Mutating a minibinder against a GIY-YIG domain protein

The target was a GIY-YIG catalytic domain-containing protein from Micrococcales.

Target sequence: MSLLDDSSFRPAGEIDAIVPNEFGVYAIRLRRGAGFPEPFQSLLAARVTRLLYIGQAEKQTLPKRLLGNELRARGNGTFLRSIGAVLGYRPVFGAMAGRARVQNYRFAPADRAAIVAWMNVNLEVSWSVLSQPTVHETEVALIREHTPLLNLQDNPRALPELEALRLECRAIAAGVSGS

Starting binder: MLEGADPIELVVYPIPPARPGGPYAVLVSLRSRRGSREREYELSSAREVLRLLRRLVREARRRRIRAVYFIRTPRGLERVSEEELFERVRRLMR

A model of the two together, with the target as the first chain:
Amino acid sequence: MSLLDDSSFRPAGEIDAIVPNEFGVYAIRLRRGAGFPEPFQSLLAARVTRLLYIGQAEKQTLPKRLLGNELRARGNGTFLRSIGAVLGYRPVFGAMAGRARVQNYRFAPADRAAIVAWMNVNLEVSWSVLSQPTVHETEVALIREHTPLLNLQDNPRALPELEALRLECRAIAAGVSGS
Amino acid sequence: MLEGADPIELVVYPIPPARPGGPYAVLVSLRSRRGSREREYELSSAREVLRLLRRLVREARRRRIRAVYFIRTPRGLERVSEEELFERVRRLMR
């Protein structure tokens, strides 16, 4: 079963018991009829797919990476930070001030709960189990081929709109004035 | 900022002060094949913002890097032309 086949996608809120304790790649797409605030609504409408993100579980397994870090907001997931920013959430001003890794900010607990609830209603997820050594190259190839809306790294069609939102969140977390 | 790597795209996003008399921010990202470099500039005046923006535009043009400009409006993030970016910042100078 291919990662991106329609039959492979499951509602994000219904997968906790079936995500295997394995390494691999995953794909996240918007459910039919769901939408985004502008400008991302229009940017998505210009695409022929609903594909939002491709990620990998290479150093941690799919339950830790896909569920823990991203869909349940228990860690610092790149997709979680992106989807939260797209939905209009911003981290607490200065929460990472003086820290070396400002890019690892988190949204406030109530905001994380709201983002998780939104994802459970509006997203579908697919995964493929892979051997650990092949995970990275498979993820890169899939991103380059399918150019998901919200992947920045390795994506020929990466959105500068998303980059701008990520910059804003980073600046707020760092305590940069004006944010 | 525009050094090294094969740069693909420059994102420039000035943020006006949250309160009158407060500092300005200019958020910059330079994306390349190997990743991106981000910088946050904190500036004390719209004049300083204009100086920085002119420098960034000149460097991007000299190096033929695609530049994309954003502003923050009450409705949120808005992509704008270079001309509109400068017009908006000049209005802050009065």

All structures and binding effects described here were computed, and none was tested by experiment.

The first mutant combined p.Gly35Pro and p.Arg72Glu. Binder Gly35 had grazed target Gln153, while Arg72 had formed a salt bridge with target Glu168 and a hydrogen bond to the Gly178 backbone. The mutant came out far behind in the prediction, with no reliable placement on the target. Reversing the charge beside Glu168 probably caused repulsion, although proline may also have strained the loop.

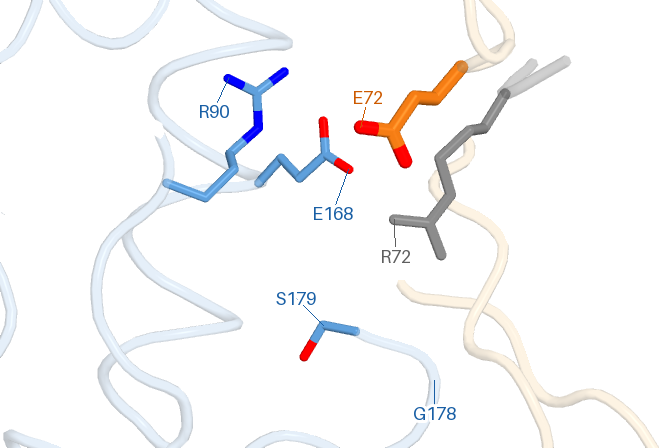
Binder p.Arg72Glu, laid onto the parent's pose, with the old side chain gray, the new one orange and target Arg90, Glu168, Gly178 and Ser179 blue. The close-ups each come from a single predicted structure, whose polar contacts are dashed; the discussion ignores those that don't recur across predictions.

Mutant 2 carried p.Glu40Ala and p.Leu77Val. Glu40 had paired with target Arg170 and touched Val176; Leu77 had rested against target Glu161, Ala164 and Leu165. The pair was predicted to strengthen binding and entered the parent sequence. Ala40 kept Val176, while Val77 kept Leu165 and reached target Pro39. Small nonpolar groups may suit these hydrophobic neighbors, though neither mutation could be credited alone.

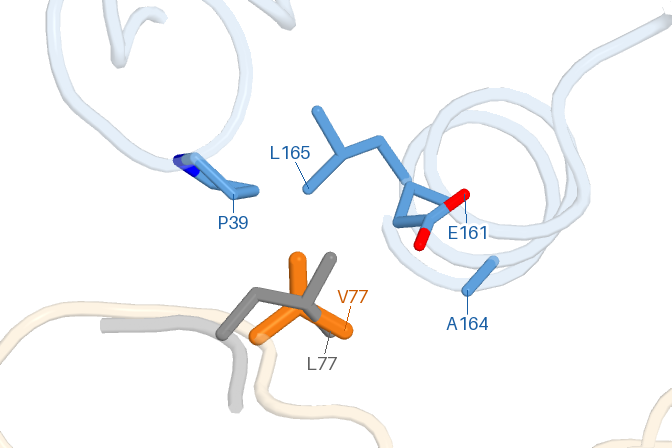
Binder p.Leu77Val with target Pro39, Glu161, Ala164 and Leu165.

Next came p.Tyr13Leu and p.Glu38Ala. Tyr13 had touched target Ala164 and hydrogen-bonded to Glu168. Glu38 had contacted target Leu167 and bridged to Arg170, but also lay near the like-charged Glu163. The modelled interaction got stronger, and both mutations were carried forward. Leu13 only brushed its old partners, and Ala38 retained Arg170. Relief of repulsion from Glu163 may have outweighed the lost polar bonds.

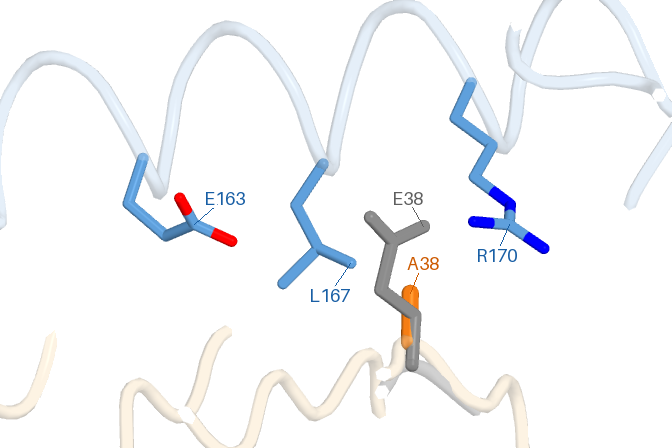
Binder p.Glu38Ala with target Glu163, Leu167 and Arg170.

In mutant 4, p.Leu27Lys replaced a side chain lying against target Leu167 and Ala171, and p.Arg79Tyr replaced the salt-bridge partner of target Glu161. This was predicted to impair binding severely, and no dependable arrangement of the complex emerged. Burying lysine's charge against a nonpolar helix face is a plausible cause, as is losing the positive charge beside Glu161.

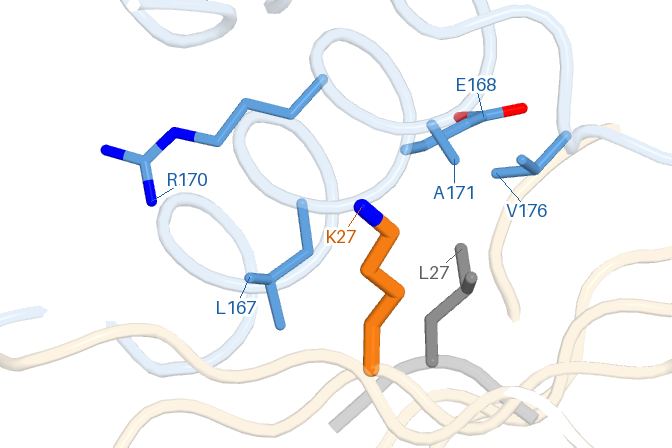
Binder p.Leu27Lys with target Leu167, Glu168, Arg170, Ala171 and Val176.

Mutant 5 brought together p.Pro14Tyr, p.Ser32Arg and p.Ala38Trp. Pro14 and Ser32 had made no lasting target contact, and Ala38 had touched target Arg170. It came out ahead in the prediction and became the parent sequence. Tyr14 and Arg32 stayed clear of the target, whereas Trp38 spread across target Val102, Leu167, Arg170 and Ala171. The broad ring, covering nonpolar side chains and the arginine's hydrocarbon stem, was the likeliest contributor, though it was not tested alone.

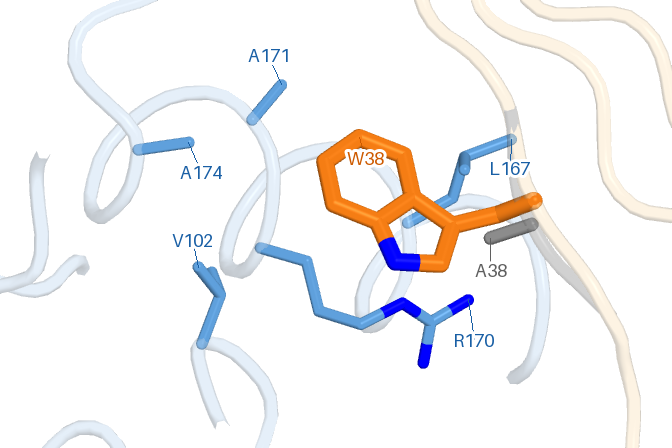
Binder p.Ala38Trp with target Val102, Leu167, Arg170, Ala171 and Ala174.

The mutations p.Arg31Met and p.Phe70Ser followed. Arg31 had skimmed target Leu152 and Ala158, and Phe70 had covered target Pro160, Glu161 and Ala164. Predicted binding was essentially unchanged, so the parent sequence stayed. Met31 settled against target Ala158, Pro160 and Glu163, while Ser70 merely grazed Ala164. Either methionine compensated for the missing ring, or the ring mattered less than its contacts suggested.

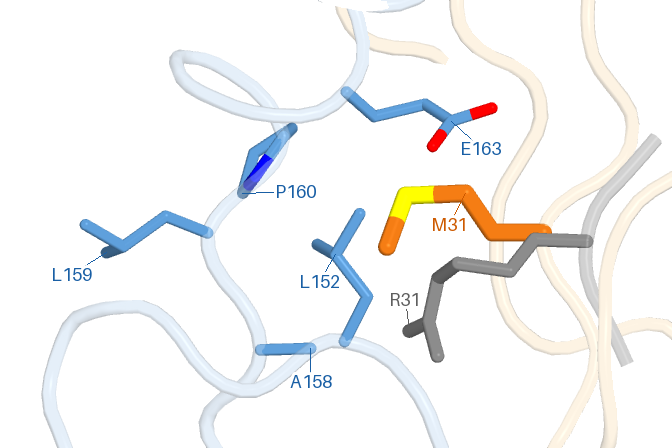
Binder p.Arg31Met with target Leu152, Ala158, Pro160 and Glu163.

Mutant 7 introduced p.Val11Tyr, p.Trp38Leu and p.Val77His. Val11 had sat against target Pro160, Glu163 and Ala164, Trp38 on the patch around target Leu167, and Val77 against target Leu165. The modelled interaction got much weaker. Tyr11 lost Ala164 and Leu38 lost Val102 and Ala171, although His77 gained a hydrogen bond to target Glu168. That bond apparently could not offset the poorer nonpolar fit.

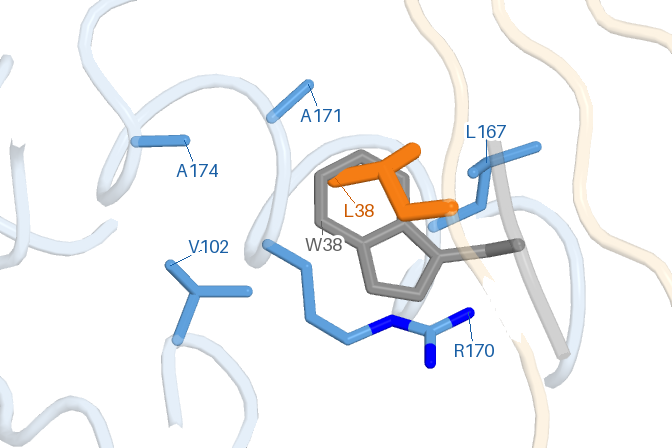
Binder p.Trp38Leu with target Val102, Leu167, Arg170, Ala171 and Ala174.

Mutant 8 contained p.Arg66Lys, p.Val68Phe and p.Arg79Lys. Arg66 had lacked a steady partner, Val68 had touched target Pro160, and Arg79 had paired with target Glu161. It finished level with the parent sequence in the prediction and was set aside. Lys66 remained free, Phe68 still met Pro160, and Lys79 preserved the salt bridge, suggesting that either positive side chain could serve there.

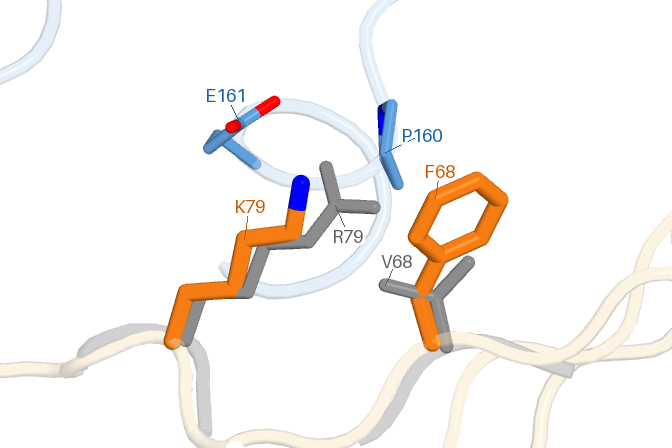
Binder p.Arg79Lys and p.Val68Phe with target Pro160 and Glu161.

Then came p.Glu9Ala, p.Arg34Met and p.Arg79Asp. Glu9 had brushed target Pro160, Arg34 had hydrogen-bonded to target Gln153 and bridged to Asp154, and Arg79 had paired with target Glu161. Together they were expected to hurt binding. Ala9 lost contact, Met34 only skimmed Gln153, and Asp79 placed a negative charge beside Glu161. Turning that attraction into repulsion was a likely cost.

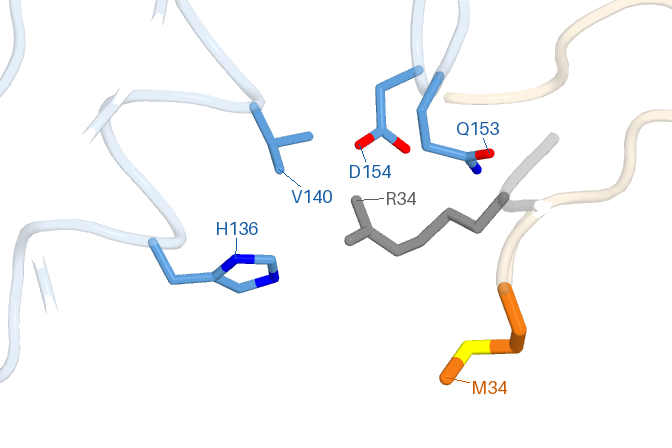
Binder p.Arg34Met with target His136, Val140, Gln153 and Asp154.

Mutant 10 paired p.Arg31Val, at a residue lightly touching target Leu152 and Ala158, with p.Val77Ile, beside target Leu165. The modelled interaction held steady, and neither was kept. Val31 met target Glu163 and Ile77 stayed against Leu165, which seemed to accept either branched hydrophobic partner.

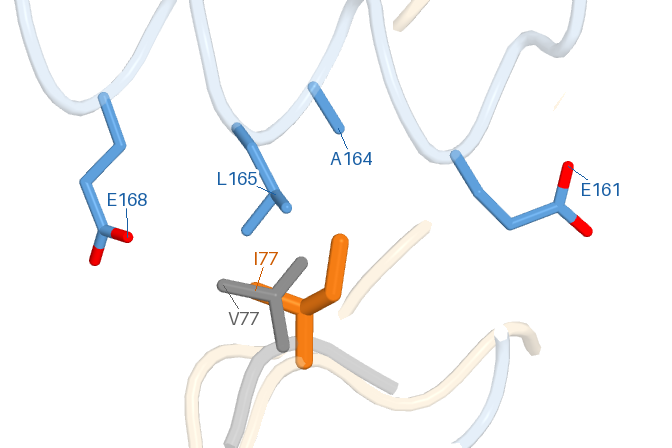
Binder p.Val77Ile with target Glu161, Ala164, Leu165 and Glu168.

Mutant 11 carried p.Arg33Gln and p.Phe70Leu. Arg33 had shared a backbone-to-backbone hydrogen bond with target Asp154, and Phe70 had covered target Pro160, Glu161 and Ala164. The pair was predicted to weaken binding. Gln33 lost that bond, only grazing target Arg144 and Gln153, and Leu70 lost Pro160. Since serine had been tolerated at position 70, a displaced loop may explain more than the smaller side chain.

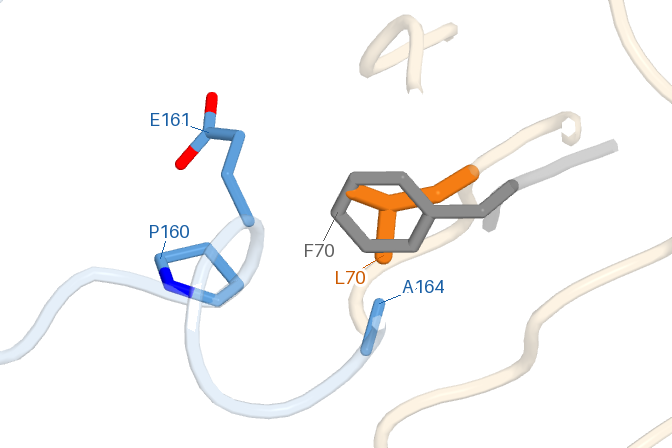
Binder p.Phe70Leu with target Pro160, Glu161 and Ala164.

The mutations p.Glu9Ser, p.Ala40Leu and p.Val68Ala were tried together. Glu9, faintly, and Val68 had touched target Pro160, while Ala40 had met target Val176. They made no clear difference to predicted binding and were dropped. The binder shifted and Ser9 lost contact, but Leu40 and Ala68 kept their partners. Side-chain size appeared to matter little at those two sites.

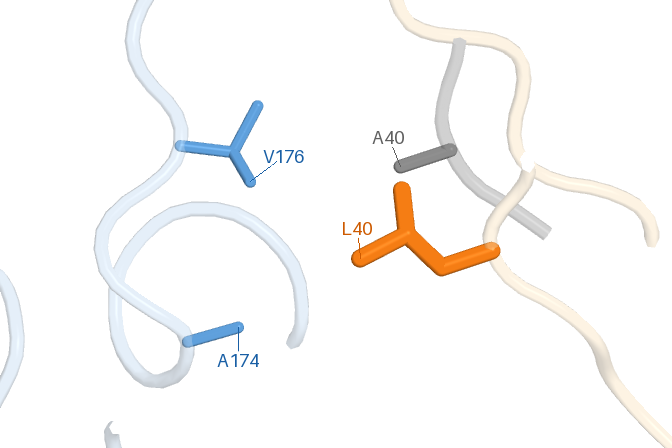
Binder p.Ala40Leu with target Ala174 and Val176.

Mutant 13 combined p.Glu9Arg, p.Val11Ile and p.Arg33Leu. Glu9 had grazed target Pro160, Val11 had contacted target Pro160, Glu163 and Ala164, and Arg33 had bonded to the target Asp154 backbone. The prediction was about even, leaving the parent sequence in place. Arg9 hydrogen-bonded to the target Ala158 backbone, and Ile11 kept valine's partners. Leu33 preserved the backbone bond, which evidently did not require arginine, and also touched target Asn155 and Pro156.

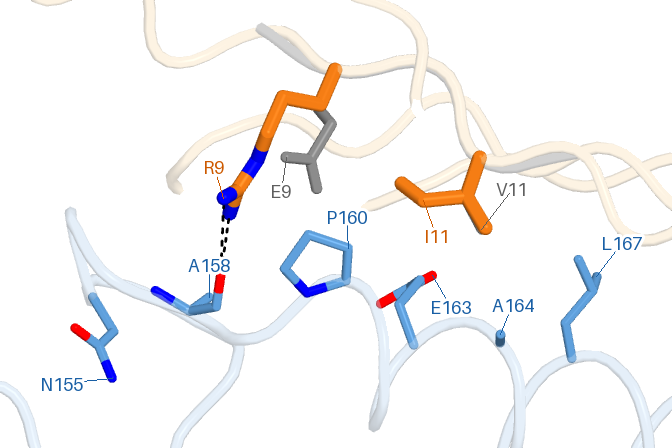
Binder p.Val11Ile and p.Glu9Arg with target Ala158, Pro160, Glu163 and Ala164.

In mutant 14, p.Arg31Ile, p.Arg33Asn and p.Phe70Trp replaced, respectively, the light contact with target Leu152 and Ala158, the backbone partner of target Asp154, and the ring over target Pro160, Glu161 and Ala164. It fell far behind in the prediction. The binder moved: Ile31 lost contact, Asn33 only brushed target Gln153, and Trp70 lay against target Glu163, Ala164 and Leu167, while binder Val11 lost its hold on that helix. The larger ring may have crowded Val11 out.

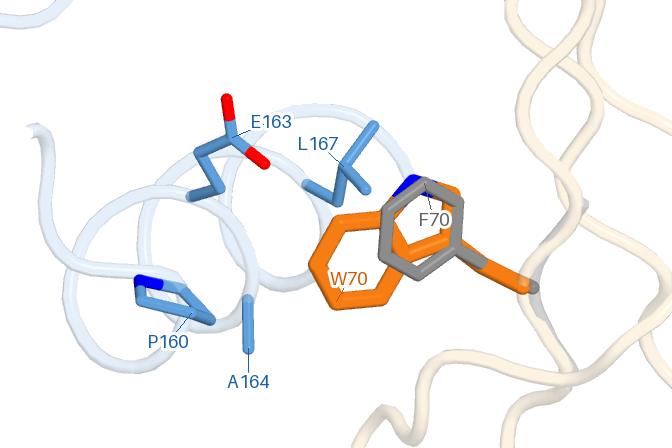
Binder p.Phe70Trp, with the old binder laid onto the new pose, beside target Pro160, Glu163, Ala164 and Leu167.

Mutant 15 held p.Arg34Thr and p.Arg66His. Arg34 had bonded to target Gln153 and Asp154, whereas Arg66 had no regular partner. Predicted binding scarcely moved, and the parent sequence was retained. Thr34 only skimmed Gln153 and His66 stayed free. The Arg34 salt bridge thus looked dispensable, pointing further toward Asp79 as the problem in mutant 9.

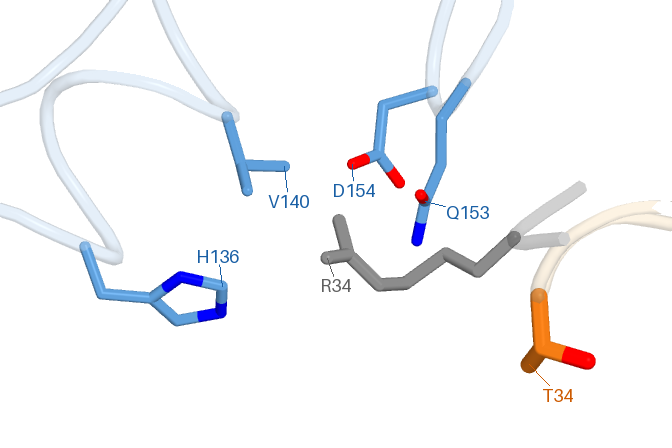
Binder p.Arg34Thr with target His136, Val140, Gln153 and Asp154.

Mutant 16 joined p.Leu27Tyr with p.Phe70Leu. Leu27 had lain against target Leu167 and Ala171, and Phe70 against target Pro160, Glu161 and Ala164. The modelled interaction got weaker. Leu70 kept those partners, and Tyr27 added target Glu168 and a hydrogen bond to the Ser177 backbone, but binder Val11, Leu13 and Ile15 each lost a contact. Tyrosine's bulk may have disturbed its neighbors, although leucine at position 70 had now accompanied two predicted setbacks.

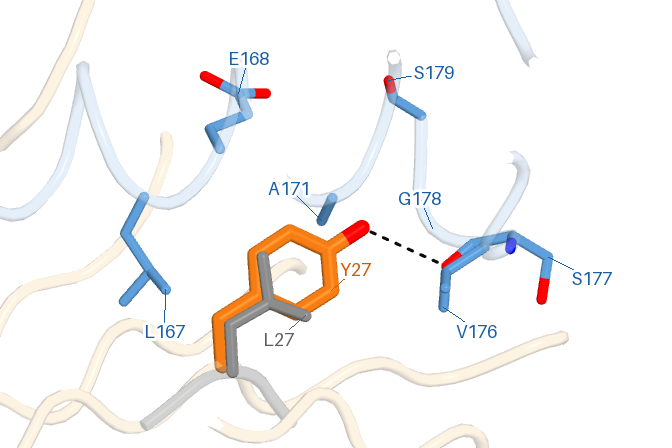
Binder p.Leu27Tyr with target Leu167, Glu168, Ala171 and Ser177.

The best design overall was mutant 5, which came out far ahead of the starting binder in the prediction, with a confidently modelled interface. Relative to the start, it carried p.Tyr13Leu, p.Pro14Tyr, p.Ser32Arg, p.Glu38Trp, p.Glu40Ala and p.Leu77Val.

Final binder: MLEGADPIELVVLYIPPARPGGPYAVLVSLRRRRGSRWRAYELSSAREVLRLLRRLVREARRRRIRAVYFIRTPRGVERVSEEELFERVRRLMR

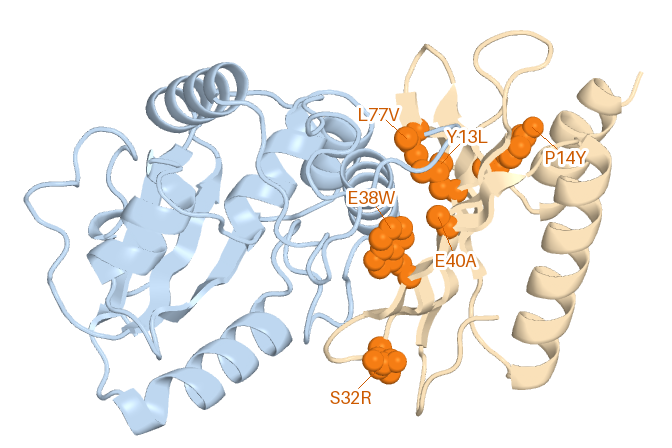
The final complex, with the target pale blue, the binder pale orange and side chains that differ from the start as orange spheres.

For this target, the predictions favored a largely nonpolar binder sheet against the helix running from Pro160 to Ala174. On the binder, that meant tryptophan at position 38 over target Val102, Leu167, Arg170 and Ala171, leucine at 27 against Leu167 and Ala171, valine or isoleucine at 11 and 77, and alanine or leucine at 40. They also favored arginine at 72 facing target Glu168, arginine or lysine at 79 facing Glu161, and a loop at 33 that kept its backbone bond to Asp154. Binder positions 9, 31, 34, 66 and 68 appeared permissive.

The predictions argued against acidic residues at binder positions 38, 72 and 79, lysine or tyrosine at 27, tyrosine at 11, histidine at 77, and leucine or tryptophan at 70, where phenylalanine remained a reasonable choice. Because every mutant carried several mutations, these preferences were inferences about individual sites.